# What does this PHD-type zinc finger protein want from a minibinder?

The residue to notice first is a tryptophan. It sits on a helix of the target, a zinc finger PHD-type domain-containing protein from *Ignisphaera aggregans*, and a large share of the binder crowds around it. Next to it lie a greasy patch and a loop rich in acidic residues.

Target sequence: MELKSLCVICGKHVSDEEIVKCSVCGASMHKSCARDESLLDSEENYLCPYDAMLAALDWFDAIVTTYVSTLDENQKNDILSRLKAYVELLTK

Starting minibinder: GLDHLSPKDRIKARKIILSFLFLKLLEMASKSNSKREIRALFDSYEIFLKRNIGYVKEDLKEVEKVDKEIKENVKKILELVKKFKRERRRFLN

Here is the predicted structure of the unmutated complex.
């Protein structure tokens, strides 16, 4: 039960005095952990790593859906190779 | 992934996401030595920004009342648009 308020960044307990919450999903983090990872906006609204990754994917999606038809074969293969590396990273 | 949120909460989340990624854009632009790369970063973010403004406009049609919080979040998005234009000019001129 002592591990209920775990920081999603470091995995350790977060006290009420140190806690910040992801503005999207409510995940708990140490304020210091989130600040060290620059997981905040200019108004100190915090994002957990997961929602930060989803935000980045949404940015990438906007570009892909706009420009994918403009790519030649070599460009597509380069992007696919880079994406495959991320798939491998996430499946380890 | 914001479909589970109310229209009001989606507007707030989009404001936060846009603000967060704008800081990342500025950080990446600051580390770059290539005007071509900097231009690509700003152009790509602008596409994302315009798409999200569109989503906010749709959510505004779905809210029962445009309360103070919604007005403030929309105001912040408009301020971010102005800041984006200023920073783009600063980095590319």
């Amino acid at each position: 039960m002592e591990l209920k308020s775990l920081c999603v960044i470091c995995g350790k307990h977060v006290s009420d005095e140190e806690i910040v919450k992801c503005s999207v999903c409510g995940a708990s983090m140490h304020k210091s952990c989130a600040r060290d990872e620059s997981l905040l906006d200019s108004e100190e609204n915090y994002l957990c790593p997961y929602d930060a990754m989803l935000a980045a994917l949404d940015w990438f999606d906007a570009i892909v859906t706009t420009y994918v038809s403009t790519l030649d074969e070599n460009q597509k293969n380069d992007i696919l190779s880079r994406l495959k590396a991320y798939v491998e990273l996430l499946t380890k | 992934g914001l479909d589970h949120l109310s229209p009001k909460d989606r507007i707030k989340a989009r404001k936060i996401i846009l603000s967060f990624l704008f800081l990342k854009l500025l950080e990446m632009a600051s580390k770059s030595n290539s005007k071509r790369e900097i231009r690509a970063l700003f152009d790509s973010y602008e596409i994302f920004l315009k798409r999200n403004i569109g989503y906010v406009k749709e959510d505004l049609k779905e809210v029962e009342k445009v309360d103070k919080e919604i007005k403030e979040n929309v105001k912040k998005i408009l301020e971010l648009v102005k800041k984006f234009k200023r920073e783009r000019r600063r980095f590319l001129n």

The tryptophan is Trp59. In the starting model, binder helix 1 ran across the site, with Phe20 against the target's Leu39, Leu40, Leu47 and Ala52, and Ile16 against Ser23, Asn45 and Leu47. Helix 2 covered the other side of Trp59 with Ser44, Tyr45 and Phe48, while Arg51 formed a salt bridge with the target's Asp61. From helix 3, Lys76 reached the target's Glu43.

Nothing here was measured: the structures are computed, and each mutation's effect was read from how favorably a structure prediction model judged the interface. Each variant was built on the incumbent, the best design so far, and replaced it only if predicted to be better.

## 1. L25W

This mutation put tryptophan in place of Leu25, a helix 1 residue facing the target's Trp59. For the L25W variant, the binding affinity was predicted to decline, so the incumbent stayed.

Leu25 had rested against Trp59, and the new tryptophan did too. Around it, though, the binder's Leu21 and Met28 lost their contacts with Trp59, and Ser44 lost its backbone hydrogen bond to that residue. The likely reason is size: the larger ring seems to have claimed space its neighbors were using.

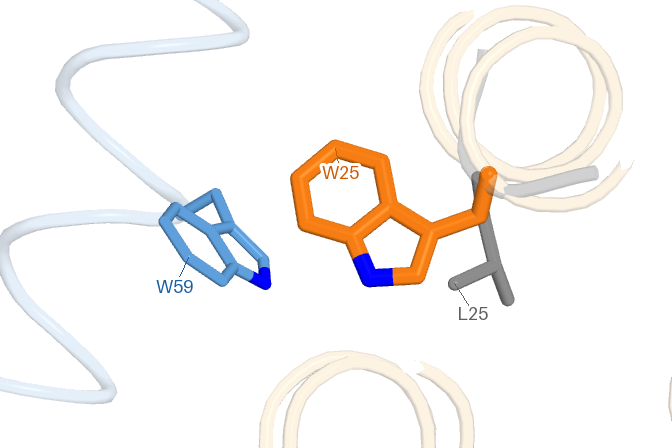
Close-up of L25W, with the old side chain in gray, the new one in orange and the target's Trp59 in blue. In every panel, a dashed line is a polar contact in that particular model; only those that persist from model to model count as bonds in the text.

## 2. I16K

Ile16, also on helix 1, became lysine. With I16K introduced, the predicted affinity of the binder for the target fell sharply, and the incumbent was kept.

Ile16 had nestled against the target's Ser23, Asn45 and Leu47. The model could not place the lysine with any confidence, so its new contacts are unknown. A plausible reading is that a charged side chain was a poor replacement for a greasy one beside Leu47.

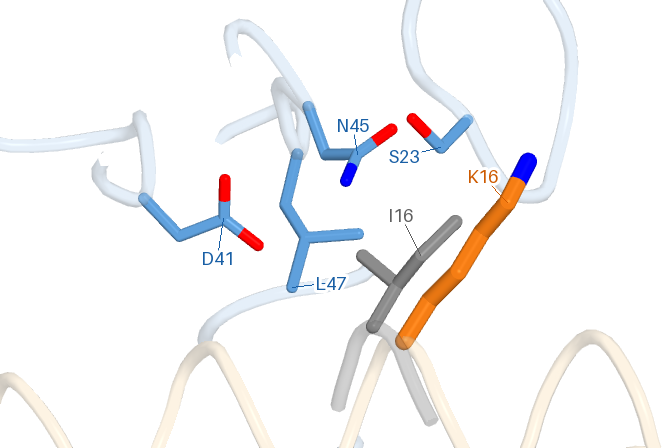
Close-up of I16K with the target's Ser23, Asp41, Asn45 and Leu47.

## 3. K24D

Here Lys24 of helix 1 was changed to aspartate, reversing its charge. The K24D variant, set against the incumbent, was predicted to be a weaker binder of the target, and it was dropped.

The lysine side chain had made a hydrogen bond to the backbone of the target's Ser38. Aspartate held no steady contact with the target at all. Its shorter side chain probably could not replace that bond.

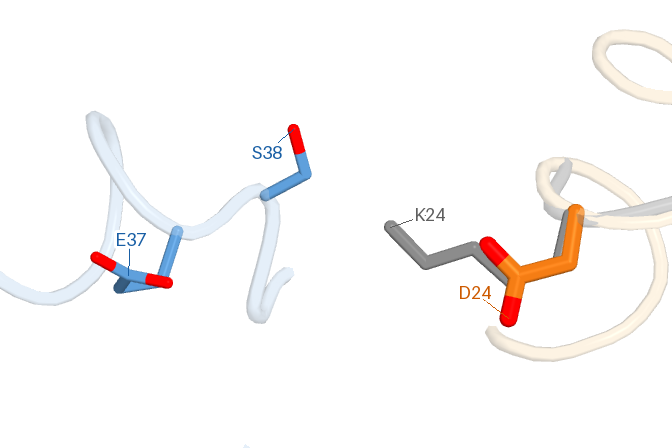
Close-up of K24D with the target's Glu37 and Ser38.

## 4. A13V

Ala13 lies near the start of helix 1, at the edge of the interface, and this mutation made it valine. For the A13V variant, the binding affinity was predicted to improve, and it became the new incumbent.

The alanine had made only marginal contact with the target's Val24. Valine settled properly against it, with no other contact changes recorded. The gain probably reflects a slightly larger greasy side chain meeting another greasy one.

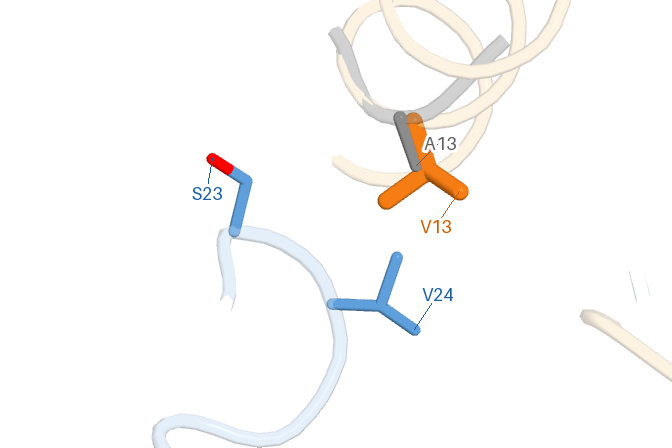
Close-up of A13V with the target's Ser23 and Val24.

## 5. L23N

On the new incumbent, Leu23 of helix 1 was replaced by asparagine. With L23N introduced, the affinity of the binder for the target was predicted to fall by a large margin, so A13V remained the incumbent.

Leu23 had lain against the target's Asp41 and Ser42. Asparagine kept the Asp41 contact, lost Ser42 and gained a hydrogen bond to the backbone of Leu40. Elsewhere, the binder's Ile16 came away from Asn45 and Leu47, and Lys76 lost its packing against Glu43. The new hydrogen bond apparently did not repay the lost greasy surface and the disturbance around it.

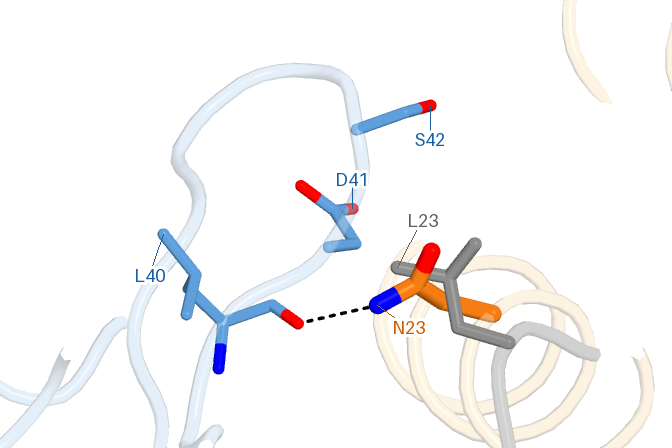
Close-up of L23N with the target's Leu40, Asp41 and Ser42.

## 6. F20L

Phe20, in the middle of helix 1, was trimmed to leucine. The F20L variant, set against the incumbent, was predicted to be a much weaker binder of the target, and the design did not move forward.

Phe20 had touched the target's Leu39, Leu40, Leu47 and Ala52. Leucine kept the three leucines but no longer reached Ala52. The binder's Leu25 also lost Trp59, and Ile47 lost Thr66, while Lys24 gained packing against Ser38. Leucine is greasy too, so the missing bulk of the aromatic ring is the likeliest cause.

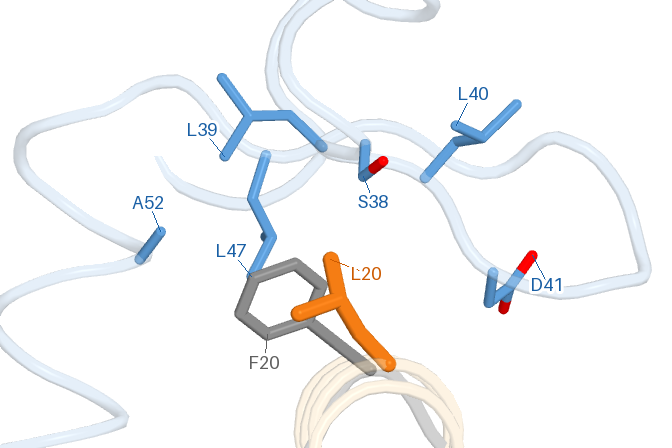
Close-up of F20L with the target's Ser38, Leu39, Leu40, Asp41, Leu47 and Ala52.

## 7. L25F

This variant returned to Leu25, now with phenylalanine. For the L25F variant, the binding affinity was predicted to decline severely, leaving the incumbent in place.

Phenylalanine still lay against the target's Trp59. However, the binder's Ser44 exchanged its side-chain hydrogen bond to Trp59 for simple packing, and Ile16 lost Leu47. Lys24 picked up packing against Ser38. As with the tryptophan tried here earlier, a bulkier ring kept the direct contact while neighboring ones suffered, which suggests crowding.

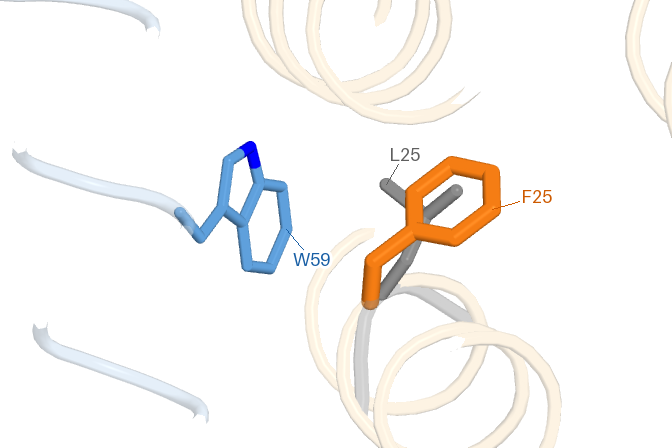
Close-up of L25F with the target's Trp59.

## 8. F20S

Phe20 was mutated again, this time to serine, which is small and polar. With F20S introduced, the predicted affinity of the binder for the target fell steeply, and the incumbent survived.

Serine still touched the target's Leu39 and Leu40, and it met Asp41, but Leu47 and Ala52 were lost. Lys24 also gave up its hydrogen bond to the Ser38 backbone, while the binder's Ser19 gained one to Asp41. Serine probably offered too little greasy surface to fill the space left by phenylalanine.

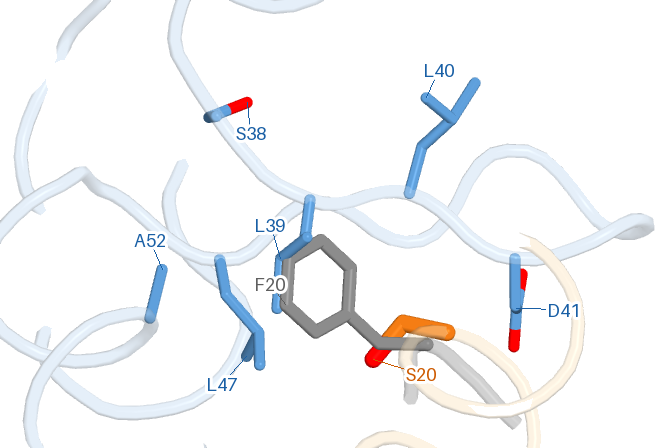
Close-up of F20S with the target's Ser38, Leu39, Leu40, Asp41, Leu47 and Ala52.

## 9. L21I

Leu21, on helix 1, was changed to isoleucine, a side chain of the same size with a different branch point. The L21I variant, set against the incumbent, was predicted to be a weaker binder of the target, so it was not carried forward.

The direct contacts were unchanged: both residues touched the target's Ala55 and Trp59. What disappeared were the contacts of the binder's Leu25 and Tyr45 with Trp59. The change of shape may have shifted the surroundings, though the contacts do not show how.

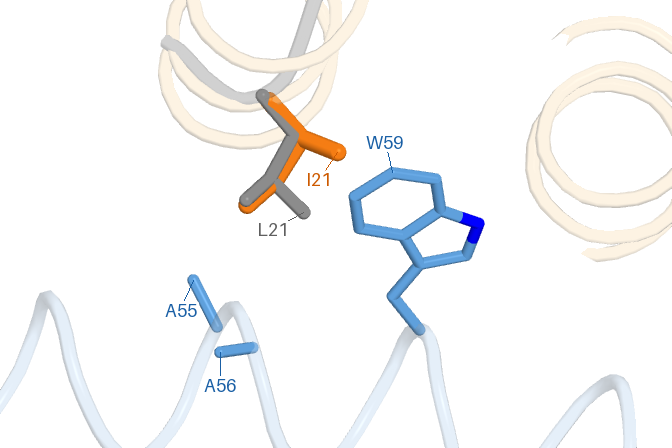
Close-up of L21I with the target's Ala55, Ala56 and Trp59.

## 10. F48V

Attention moved to helix 2, where Phe48 became valine. For the F48V variant, the binding affinity was predicted to decline by a wide margin, and the incumbent held.

Phe48 had spanned the target's Asp58, Trp59 and Ala62. Valine touched only Trp59. The binder's Phe20 gained a contact with Ala55, which evidently was not enough to compensate. The simplest inference is that valine was too small to cover the same surface.

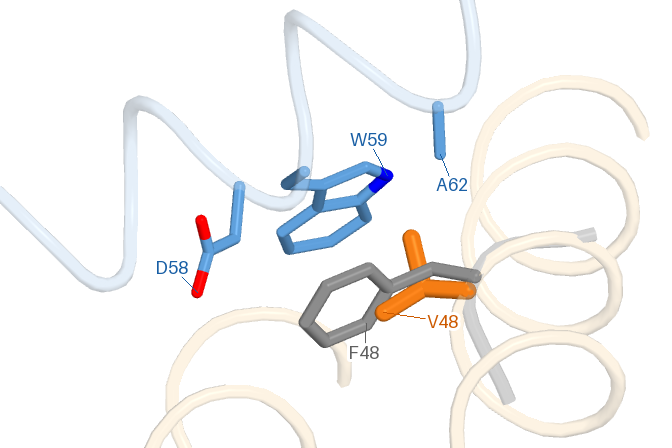
Close-up of F48V with the target's Asp58, Trp59 and Ala62.

## 11. S19D

Ser19 of helix 1 faces the acidic loop of the target, and this mutation made it aspartate, another acid. With S19D introduced, the affinity of the binder for the target was predicted to rise, and the variant became the new incumbent, now carrying A13V and S19D.

Serine had only touched the target's Asp41. Aspartate stayed there and formed hydrogen bonds to both the backbone and the side chain of Ser42. The binder's Lys15 added a salt bridge with Asp41 to the one it had with Glu43. Against that, Asp19 sat near the like charges of Asp41 and Glu43, and Leu25 lost much of its contact with Trp59. The new polar bonds probably outweighed the repulsion.

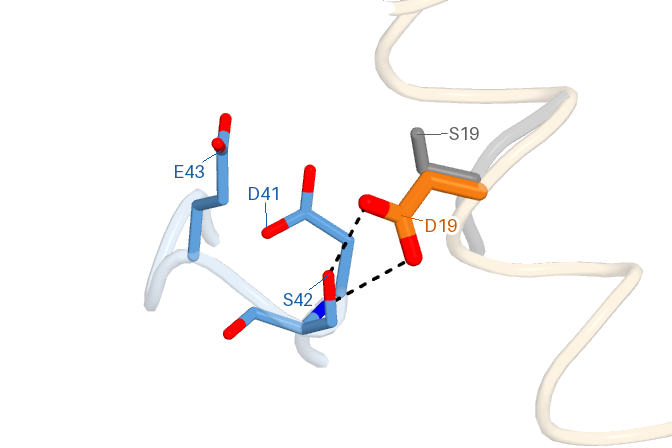
Close-up of S19D with the target's Asp41, Ser42 and Glu43.

## 12. Y45A

Tyr45, on helix 2, was cut back to alanine. The Y45A variant, set against the incumbent, was predicted to be a weaker binder of the target, so the tyrosine stayed.

Both side chains touched the target's Trp59, and no other contact changed. Alanine presents far less surface and no aromatic ring, which probably made its contact a poorer one.

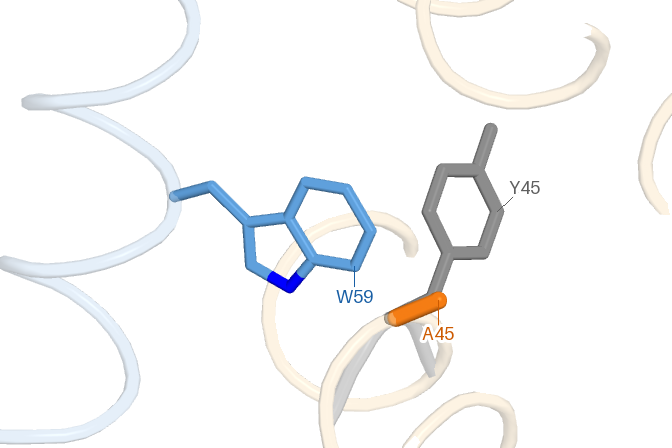
Close-up of Y45A with the target's Trp59.

## 13. L25K

Leu25 was tested once more, with lysine. For the L25K variant, the binding affinity was predicted to decline heavily, and the incumbent stayed put.

In the incumbent, Leu25 only grazed the target's Trp59, and lysine actually made fuller contact. Yet the binder's Leu21 and Met28 lost Trp59, and Ile16 lost Ser23, while Lys24 gained packing against Ser38 and Ser44 gained packing against Trp59. A long, charged side chain probably fitted badly among greasy neighbors.

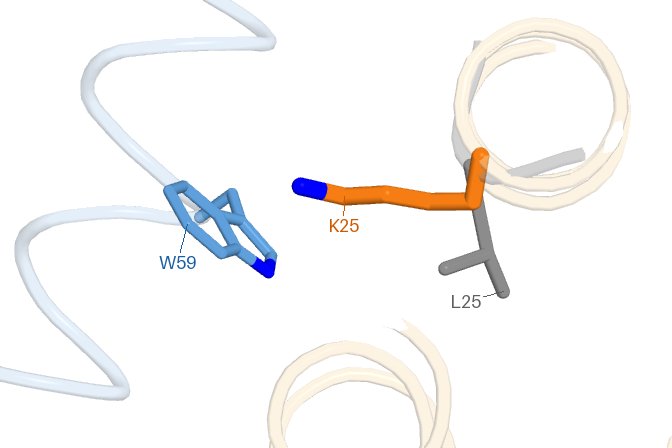
Close-up of L25K with the target's Trp59.

## 14. K15R

Lys15 of helix 1 was exchanged for arginine, keeping the positive charge. With K15R introduced, the affinity of the binder for the target was predicted to hold steady, so the incumbent was retained.

Arginine kept both salt bridges, to the target's Asp41 and Glu43. The binder's Asp19 was no longer listed close to Glu43's like charge, with no visible benefit. The shared charge likely explains why the two were interchangeable.

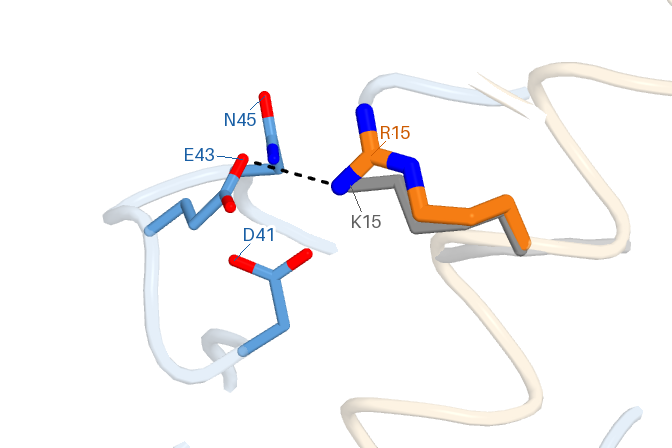
Close-up of K15R with the target's Asp41, Glu43 and Asn45.

## 15. D19K

The aspartate at position 19 was now replaced by lysine, reversing the charge beside the acidic loop. The D19K variant, set against the incumbent, was predicted to be a far weaker binder of the target, and Asp19 was kept.

Lysine gained a salt bridge with the target's Glu43 and kept a hydrogen bond to the Ser42 side chain. It lost the bond to the Ser42 backbone, and the binder's Lys15 lost its salt bridge with Asp41. Phe20 also came away from Leu40, while Lys24 packed on Ser38. One likely factor is that two neighboring lysines had to share the same acids.

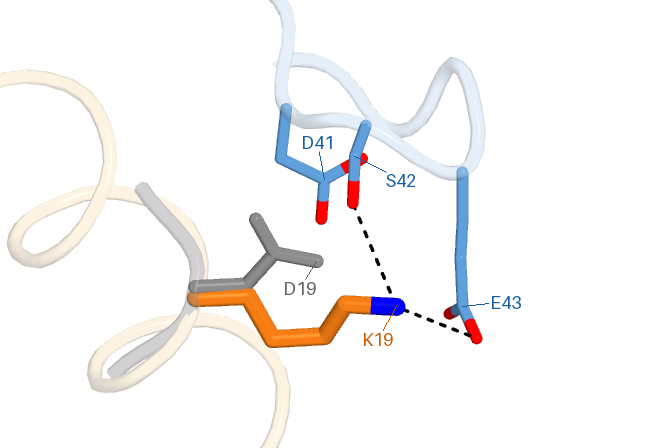
Close-up of D19K with the target's Asp41, Ser42 and Glu43.

## 16. S44M

Ser44, on helix 2, became methionine, which is larger and greasy. For the S44M variant, the binding affinity was predicted to decline greatly, and the incumbent was unchanged.

The backbone hydrogen bond from position 44 to the target's Trp59 survived, as did packing against Ile63. The serine side chain's own hydrogen bond to Trp59 did not, and the binder's Ile16 lost Ser23. Methionine cannot replace that side-chain bond, which probably accounts for part of the loss.

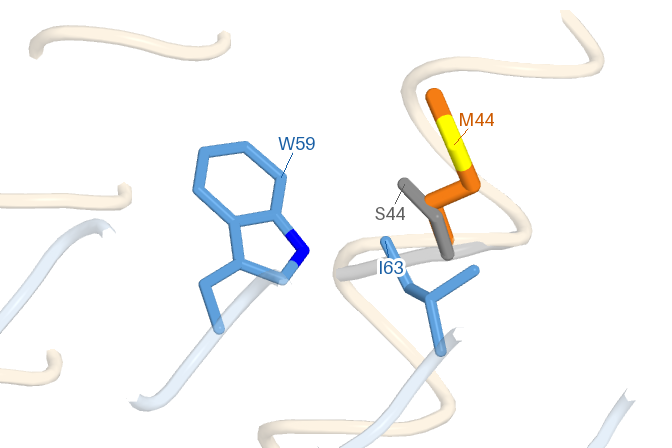
Close-up of S44M with the target's Trp59 and Ile63.

## The final design

The best design overall was the starting binder with A13V and S19D, predicted to bind much more strongly than the start.

Final sequence: GLDHLSPKDRIKVRKIILDFLFLKLLEMASKSNSKREIRALFDSYEIFLKRNIGYVKEDLKEVEKVDKEIKENVKKILELVKKFKRERRRFLN

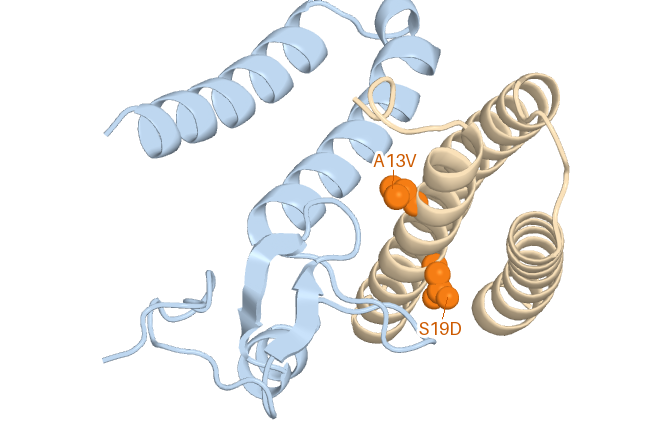
The whole final complex, with the target in pale blue, the binder in pale orange and the side chains that differ from the start as orange spheres.

## What this target wants from a binder

The predictions favor a greasy helix 1 face with real bulk at its center. Phe20 needs its aromatic ring, since both leucine and serine did much worse. Ile16 and Leu23 should stay greasy, judging by the single polar replacement tried at each. At the helix's edge, valine at position 13 was a better partner for the target's Val24 than alanine.

Around the target's Trp59, they favor keeping a close-fitting set. Phe48 and Tyr45 wanted their large aromatic side chains, and Ser44 its small polar one. Leu21 was sensitive even to isoleucine. Leu25 is the cautionary case: tryptophan, phenylalanine and lysine all kept touching Trp59, and all were predicted to be worse. One more contact with the tryptophan is not worth disturbing its neighbors.

At the acidic loop, charge needs placing residue by residue. Position 15 wants a positive charge, and lysine or arginine served equally well. Position 19 favored aspartate, which bonded to the target's Ser42, over both serine and lysine, so simply adding positive charge is to be avoided. Position 24 favored lysine over aspartate, in keeping with its hydrogen bond to the Ser38 backbone.